User: The target is adenosylcobinamide kinase from Clostridia.

Target sequence: MGKSILITGGARSGKSRLAENFMKDLSGPVLYLATAKVCDDEMRLRVEKHRQSRPACWDTIEAYRGLGKIISEKGSDYKGILLDCITIMVTNLLFDFPEMQRDEFSSESVEKAEEAIMAEVKDLIDGIASSPATVIMVTNELGSGVVPEYPIARAFRDIAGRVNQYLASQVDEVYLTVCGLPLRLK

Starting minibinder: SKKEKKEKRFELRLAVFEVVVDNIVDSDDADDLADSIEKAEDSGKIEPLNEELREKVDKLYDKIFG

Backbone model:
Amino acid sequence: MGKSILITGGARSGKSRLAENFMKDLSGPVLYLATAKVCDDEMRLRVEKHRQSRPACWDTIEAYRGLGKIISEKGSDYKGILLDCITIMVTNLLFDFPEMQRDEFSSESVEKAEEAIMAEVKDLIDGIASSPATVIMVTNELGSGVVPEYPIARAFRDIAGRVNQYLASQVDEVYLTVCGLPLRLK
Amino acid sequence: SKKEKKEKRFELRLAVFEVVVDNIVDSDDADDLADSIEKAEDSGKIEPLNEELREKVDKLYDKIFG
């Protein structure tokens, strides 16, 4: 049974660096789950890319759905699995709901979207529990700042916050990063 | 219109990405966030962008890379 870890923190706090360092310390193969789906089309020609710093030897799967199944199926092949990140996963899942792609939507539509998102998150936790790999999930604190003007941005913030609370309740360890330094919360 | 519907979808997605940028620019991978914005634009197939949406995208990139 592998360990589960959630890492959160604010801007420029060192979350991803901490996660990478934890994974390097496992001294074995690592699977990187990238929830930011990359597309290779003409629009990329307008945006400059910065180099990514993750080790080239890590395997990568790009997905924001079915992550629990991926973890349960791949877990025995890896010492560690790094999920980067929960926030973008929630963003992508939310925008799979056509009902949410309007200026206004019913509270019933929000509840339906959140139920489906939570089902994916619960499946993720189940996959982690059935895996021998150490699984580290990176997420973000969204509770501070100005209330978003758009209703969908408010719904996103609220849903992502509840997802983070659920994950924190289910994992073995929770870390908050500040100035590149970890503080263990759980 | 079909184009207007796609533009609205992209506008809404940019609003969600602004929450991400304003609160959580500490994914050390600014490229992944920029890629998510680009993917959202591409899935909408809304080329060329109207000037309002172009300005919103430019502001997000400034926050990400500035």
């Amino acid at each position: 049974m592998g360990k589960s870890i959630l890492i959160t923190g604010g801007a420029r706090s060192g979350k991803s660096r901490l996660a990478e360092n934890f994974m390097k310390d496992l001294s074995g193969p690592v699977l990187y789950l990238a929830t930011a789906k990359v597309c290779d089309d003409e629009m990329r020609l307008r945006v400059e890319k910065h180099r990514q710093s993750r080790p080239a030897c890590w395997d990568t799967i790009e997905a924001y759905r079915g992550l629990g199944k991926i973890i349960s199926e791949k877990g025995s092949d890896y010492k560690g699995i790094l999920l980067d990140c929960i926030t973008i996963m929630v963003t992508n899942l939310l925008f799979d709901f056509p009902e949410m792609q309007r200026d206004e939507f019913s509270s019933e539509s929000v509840e339906k979207a959140e139920e489906a998102i939570m089902a994916e998150v619960k499946d993720l936790i189940d996959g982690i529990a059935s895996s021998p790999a150490t699984v580290i999930m990176v997420t973000n604190e969204l509770g501070s700042g100005v209330v978003p003007e758009y209703p969908i941005a408010r719904a996103f913030r609220d849903i992502a916050g509840r997802v983070n609370q659920y994950l924190a309740s289910q994992v073995d360890e929770v870390y908050l990063t500040v100035c590149g330094l970890p503080l263990r919360l759980k | 219109s079909k184009k207007e519907k796609k533009e609205k979808r992209f506008e809404l997605r940019l609003a969600v990405f602004e929450v991400v940028v304003d609160n959580i620019v500490d994914s050390d991978d600014a490229d992944d966030l920029a890629d998510s914005i680009e993917k959202a634009e591409d899935s909408g197939k809304i080329e060329p962008l109207n000037e309002e949406l172009r300005e919103k995208v430019d502001k997000l990139y400034d926050k990400i890379f500035g």

Reply: All structures and binding outcomes here are computational predictions, and none has been measured.

User: What does V19F do in the binder's first helix?

Reply: The mutant is expected to be a weaker binder. Val19 rests against the target's Pro148, Ala153 and Phe156, and phenylalanine may be too bulky there. The mutant cannot be placed reliably, so the starting design remains the running best.

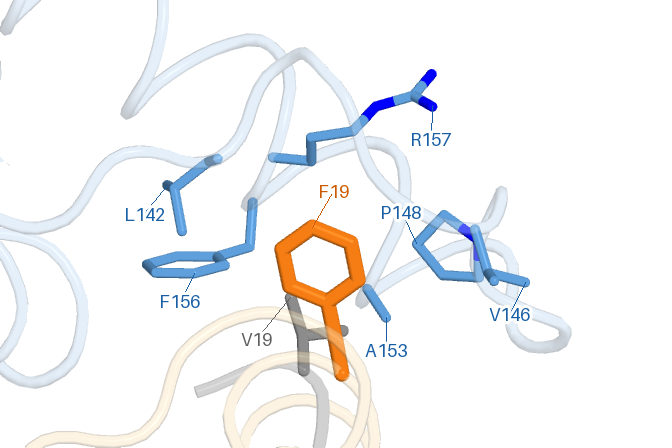
V19F near the target's Pro148, Ala153 and Phe156, with the old side chain gray, the new one orange and target residues blue. Only one of the repeated predictions is pictured each time, with dashes for its possible hydrogen bonds; the text counts only contacts that most of the models share.

User: How about A15N and V16I in that helix, with E41L in the second?

Reply: Computed binding goes down, and the swaps are dropped. Ala15 touches the target's Tyr150, Val16 meets its Phe95, Ile152 and Phe156, and Glu41 has no steady partner. Crowding is plausible, but without a dependable pose the cause stays open.

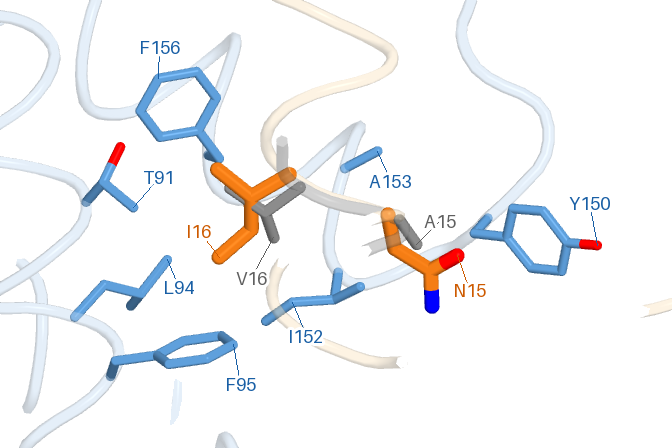
V16I and A15N near the target's Phe95, Tyr150 and Phe156.

User: And V16R with the second-helix swap D42S?

Reply: This pair ranks worse and is discarded. Arginine would bring a charge into Val16's hydrophobic surroundings, whereas Asp42 only grazes the target's Cys39. That makes V16R the likelier cause, though no trustworthy pose confirms it.

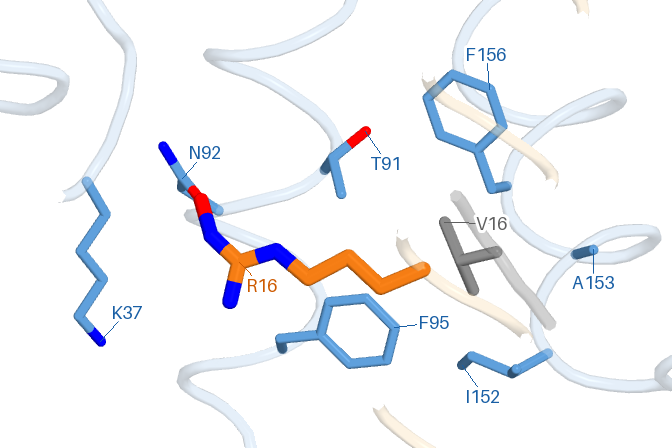
V16R near the target's Phe95, Ile152 and Phe156.

User: What about N23F, ending the first helix, with E38Y in the second?

Reply: The mutant is predicted to bind more weakly, so the start stands. Asn23 lies against the target's Leu142, and Glu38 against its Met43. Rings might seem suited to such greasy partners, but the pose becomes uncertain and the contacts offer no explanation.

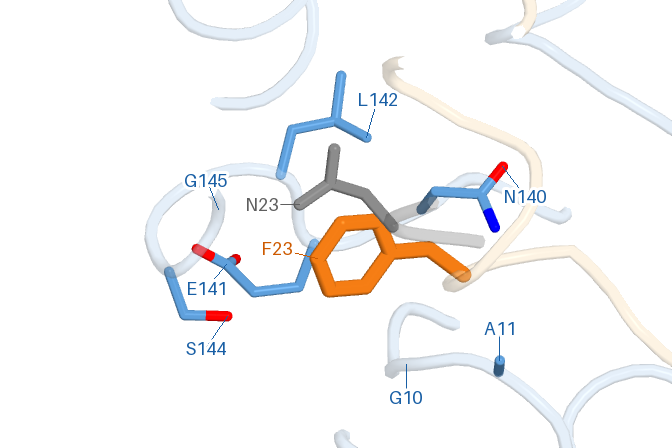
N23F near the target's Asn140 and Leu142.

User: What happens with N23S plus V25D in the following loop?

Reply: Computed binding goes up, making this the running best. Val25 hardly reaches the target's Ala11, but Asp25 hydrogen-bonds to the target backbone from Arg12 through Ser16. This stretch resembles a phosphate-binding loop, whose backbone NH groups welcome negative charge. Ser23 trades the target's Leu142 for Asn140, bonding to it through backbone. Asp25 looks important, although neither swap is tested alone.

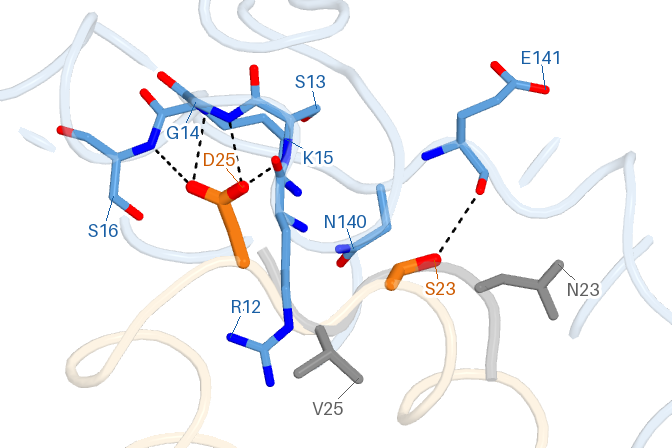
V25D and N23S near target residues Arg12 to Ser16 and Asn140, with the old binder overlaid on the new pose.

User: Does V20I in the first helix, with D29N and D32S in the second, matter?

Reply: The ranking is essentially unchanged, and they are not kept. Ile20 retains valine's contacts with the target's Thr87 and Phe156 and adds Ile88. Asn29 and Ser32 remove negative charges near the target's Asp84 but make only glancing contacts, so relieving repulsion may not be enough.

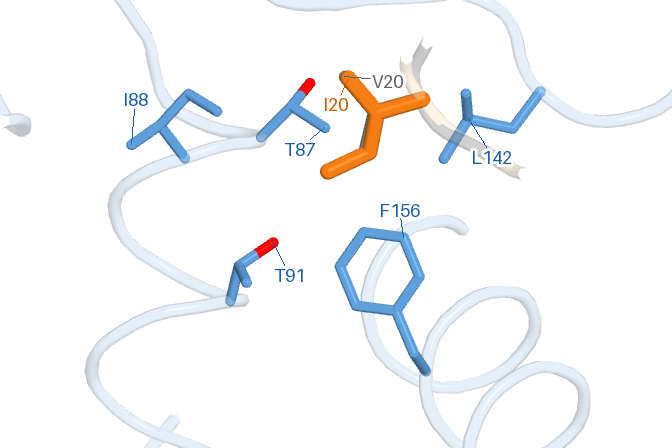
V20I near the target's Thr87, Ile88 and Phe156.

User: And D32Q alone?

Reply: It is expected to be a stronger binder and becomes the running best. Where Asp32 faces the like charge of the target's Asp84, Gln32 hydrogen-bonds to target residues Tyr32 and Thr35 and to the backbone of Thr35, Ala36 and Asp84. It also nestles against Ala34, Ala36 and Ile88. Serine is neutral too, so glutamine's reach and amide group probably make the difference.

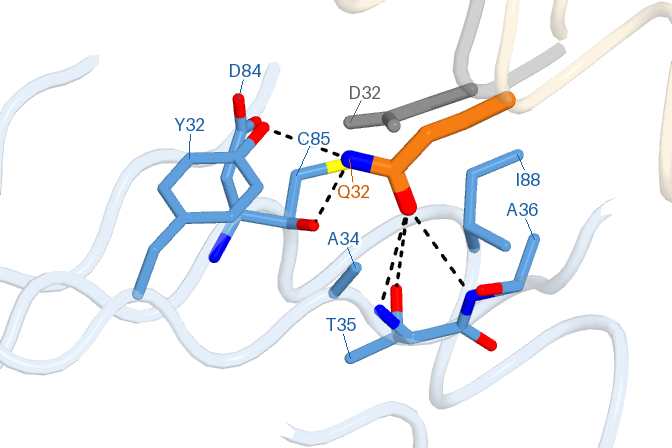
D32Q near the target's Tyr32, Thr35, Ala36 and Asp84.

User: How do R13Y and V16Y fare in the first helix?

Reply: Computed binding falls sharply, and both are dropped. Arg13 hydrogen-bonds to the target's Gln101 and Phe95 backbone, which tyrosine may not reproduce, and a ring could overfill Val16's hydrophobic site. No reliable pose emerges to test either idea.

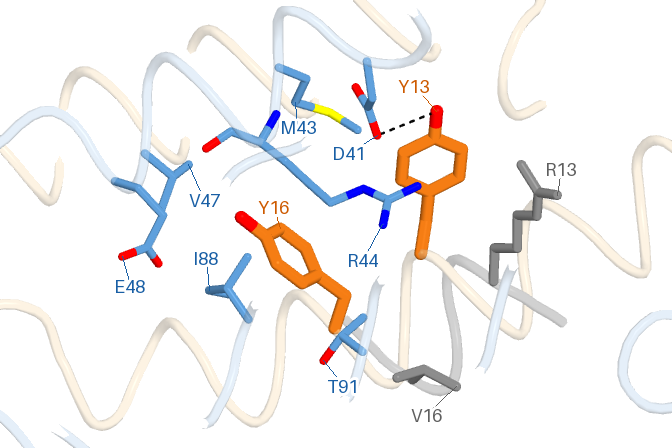
V16Y and R13Y, drawn with target residues including Met43, Val47 and Ile88.

User: What about L12Y in the first helix, with D35S and S36L in the second?

Reply: The mutant ranks better and all three carry forward. Tyr12 gives up leucine's contact with the target's Ile152 but hydrogen-bonds to its Asp103, both side chain and backbone, while the binder's Lys8 loses its salt bridge there. Ser35 keeps aspartate's contact with the target's Val38 and adds a bond to the Lys37 backbone. Leu36 leans on the target's Ala36, which serine only brushes. The credit cannot be divided.

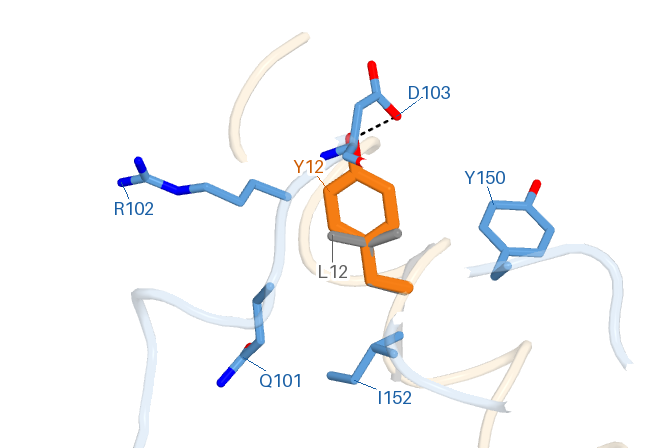
L12Y near the target's Gln101, Asp103 and Tyr150.

User: And D29Q in the second helix?

Reply: This mutant is predicted to bind more tightly and takes over as the running best. Asp29 sits near the target's negative Asp84, while Gln29 hydrogen-bonds to it, apparently turning repulsion into attraction. The shorter asparagine, tried earlier in a different combination, makes no such bond.

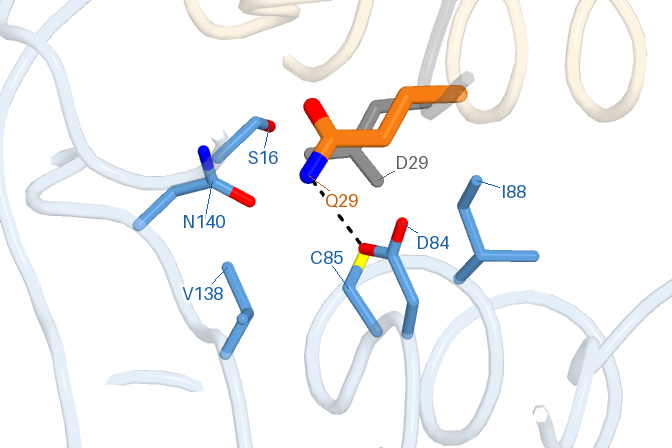
D29Q near the target's Asp84 and Cys85.

User: What comes of R9K in the first helix with S27G in the loop?

Reply: Computed binding rises, and both swaps stay. Yet Lys9 loosens arginine's contact with the target's Gln101, and Gly27 loses serine's bonds to the target's Gln52 and Ser53 backbone. Glycine's flexibility may let the loop settle: binder Ile24 gains a backbone bond with the target's Arg12, and Asp25 regains a salt bridge with its Lys15. Other loop contacts disappear, so this explanation is tentative.

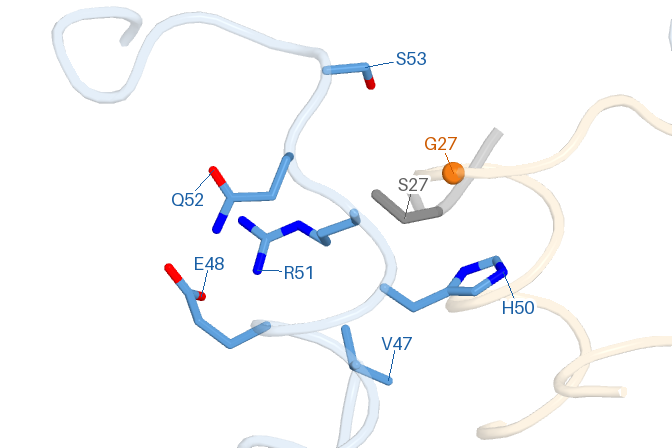
S27G near the target's His50, Arg51 and Ser53.

User: How about D31S and L36T in the second helix?

Reply: Computed binding holds about level, and the running best stays. Ser31 loses aspartate's hydrogen bond to the target's His50, and Thr36 only skims its Ala36. Gains elsewhere, such as binder Arg13 bonding to the target's Phe95 backbone, may compensate.

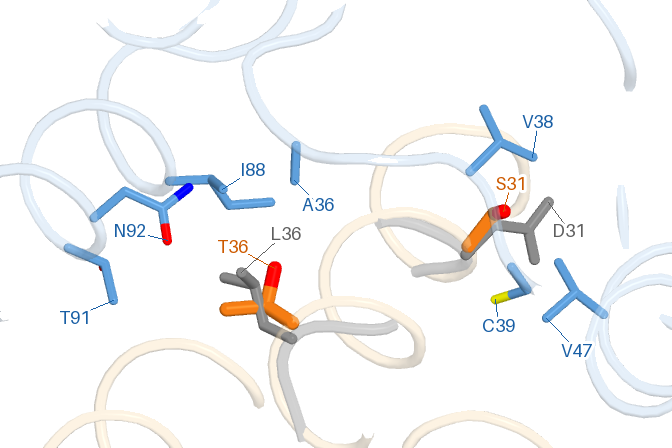
D31S and L36T near the target's Ala36, Val47 and Ile88.

User: What do R13I, A15V and V20I do in the first helix?

Reply: This is expected to be a much weaker binder and is set aside. Ile13 still touches the target's Phe95 but cannot make arginine's bond to Gln101. Val15 stays on the target's Tyr150, though binder Glu11 stops packing there. Ile20 keeps valine's partners and appears in an earlier neutral mutant, so suspicion falls on the other two swaps.

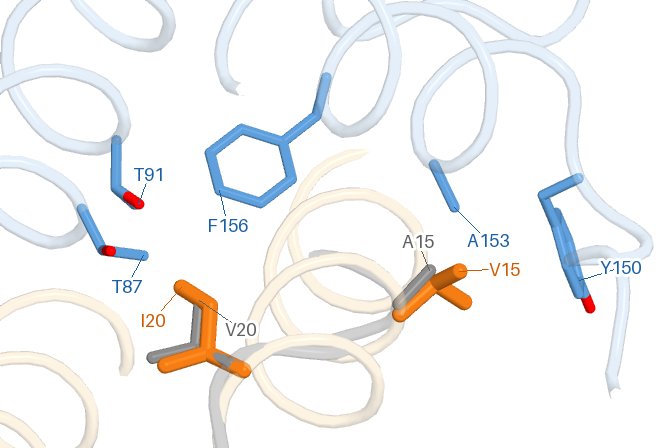
V20I and A15V near the target's Thr87, Tyr150 and Phe156.

User: And S35P and E38F in the second helix, with Y61F in the third?

Reply: The mutant ranks far worse and is not kept. Pro35 touches more of the target but loses serine's bond to its Lys37 backbone, and proline can distort a helix. Phe38 meets the target's Met43 as glutamate does, and binder position 61 has no stable contact either way. Proline is a plausible cause, but is not tested alone.

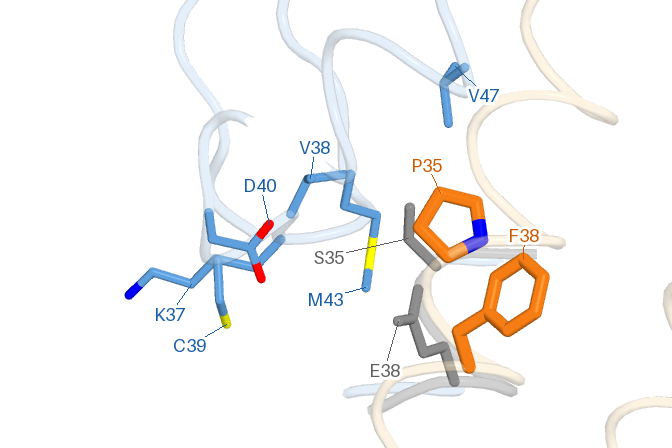
S35P and E38F near the target's Lys37, Val38 and Met43.

User: What about D28N in the second helix?

Reply: The ranking barely moves, so Asp28 stays. Asparagine avoids repulsion from the target's Asp84, but loses the bond to its Ser53 and exchanges the salt bridge with its Arg54 for a hydrogen bond. These effects may cancel.

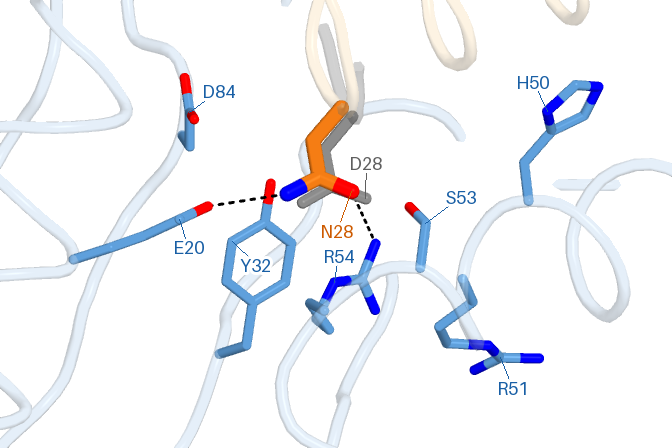
D28N near the target's Ser53, Arg54 and Asp84.

User: Which design is best overall?

Reply: It carries R9K, L12Y, N23S, V25D, S27G, D29Q, D32Q, D35S and S36L. It ranks far better than the start, with a confidently predicted interface.

Final sequence: SKKEKKEKKFEYRLAVFEVVVDSIDDGDQADQLASLIEKAEDSGKIEPLNEELREKVDKLYDKIFG

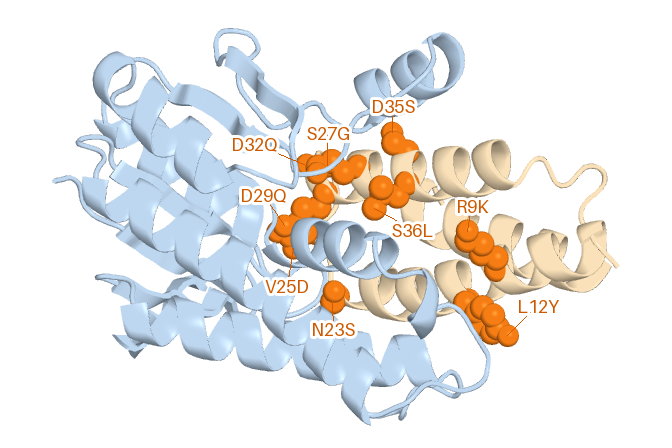
The final complex, with the target pale blue, the binder pale orange and changed side chains as orange spheres.

User: What does this target want from a binder?

Reply: The predictions favor compact hydrophobic side chains at binder positions 15, 16, 19 and 20, against the target's Tyr150, Phe95 and Phe156. Nearby, they favor binder Tyr12 and Arg13, which hydrogen-bond to the target's Asp103 and Gln101. In and beside the binder's loop, they favor Asp25 against the target backbone around Lys15, flanked by small Ser23 and Gly27, though these changes are only tested in combination.

The clearest support is for glutamines at binder positions 29 and 32, neutral and long enough to hydrogen-bond around the target's Asp84.

The predictions disfavor aspartate at those two positions and phenylalanine at 19. Less certainly, since the swaps come in groups, they argue against enlarging 15 or 16, replacing Arg13, placing rings at 23 or 38, and putting proline at 35.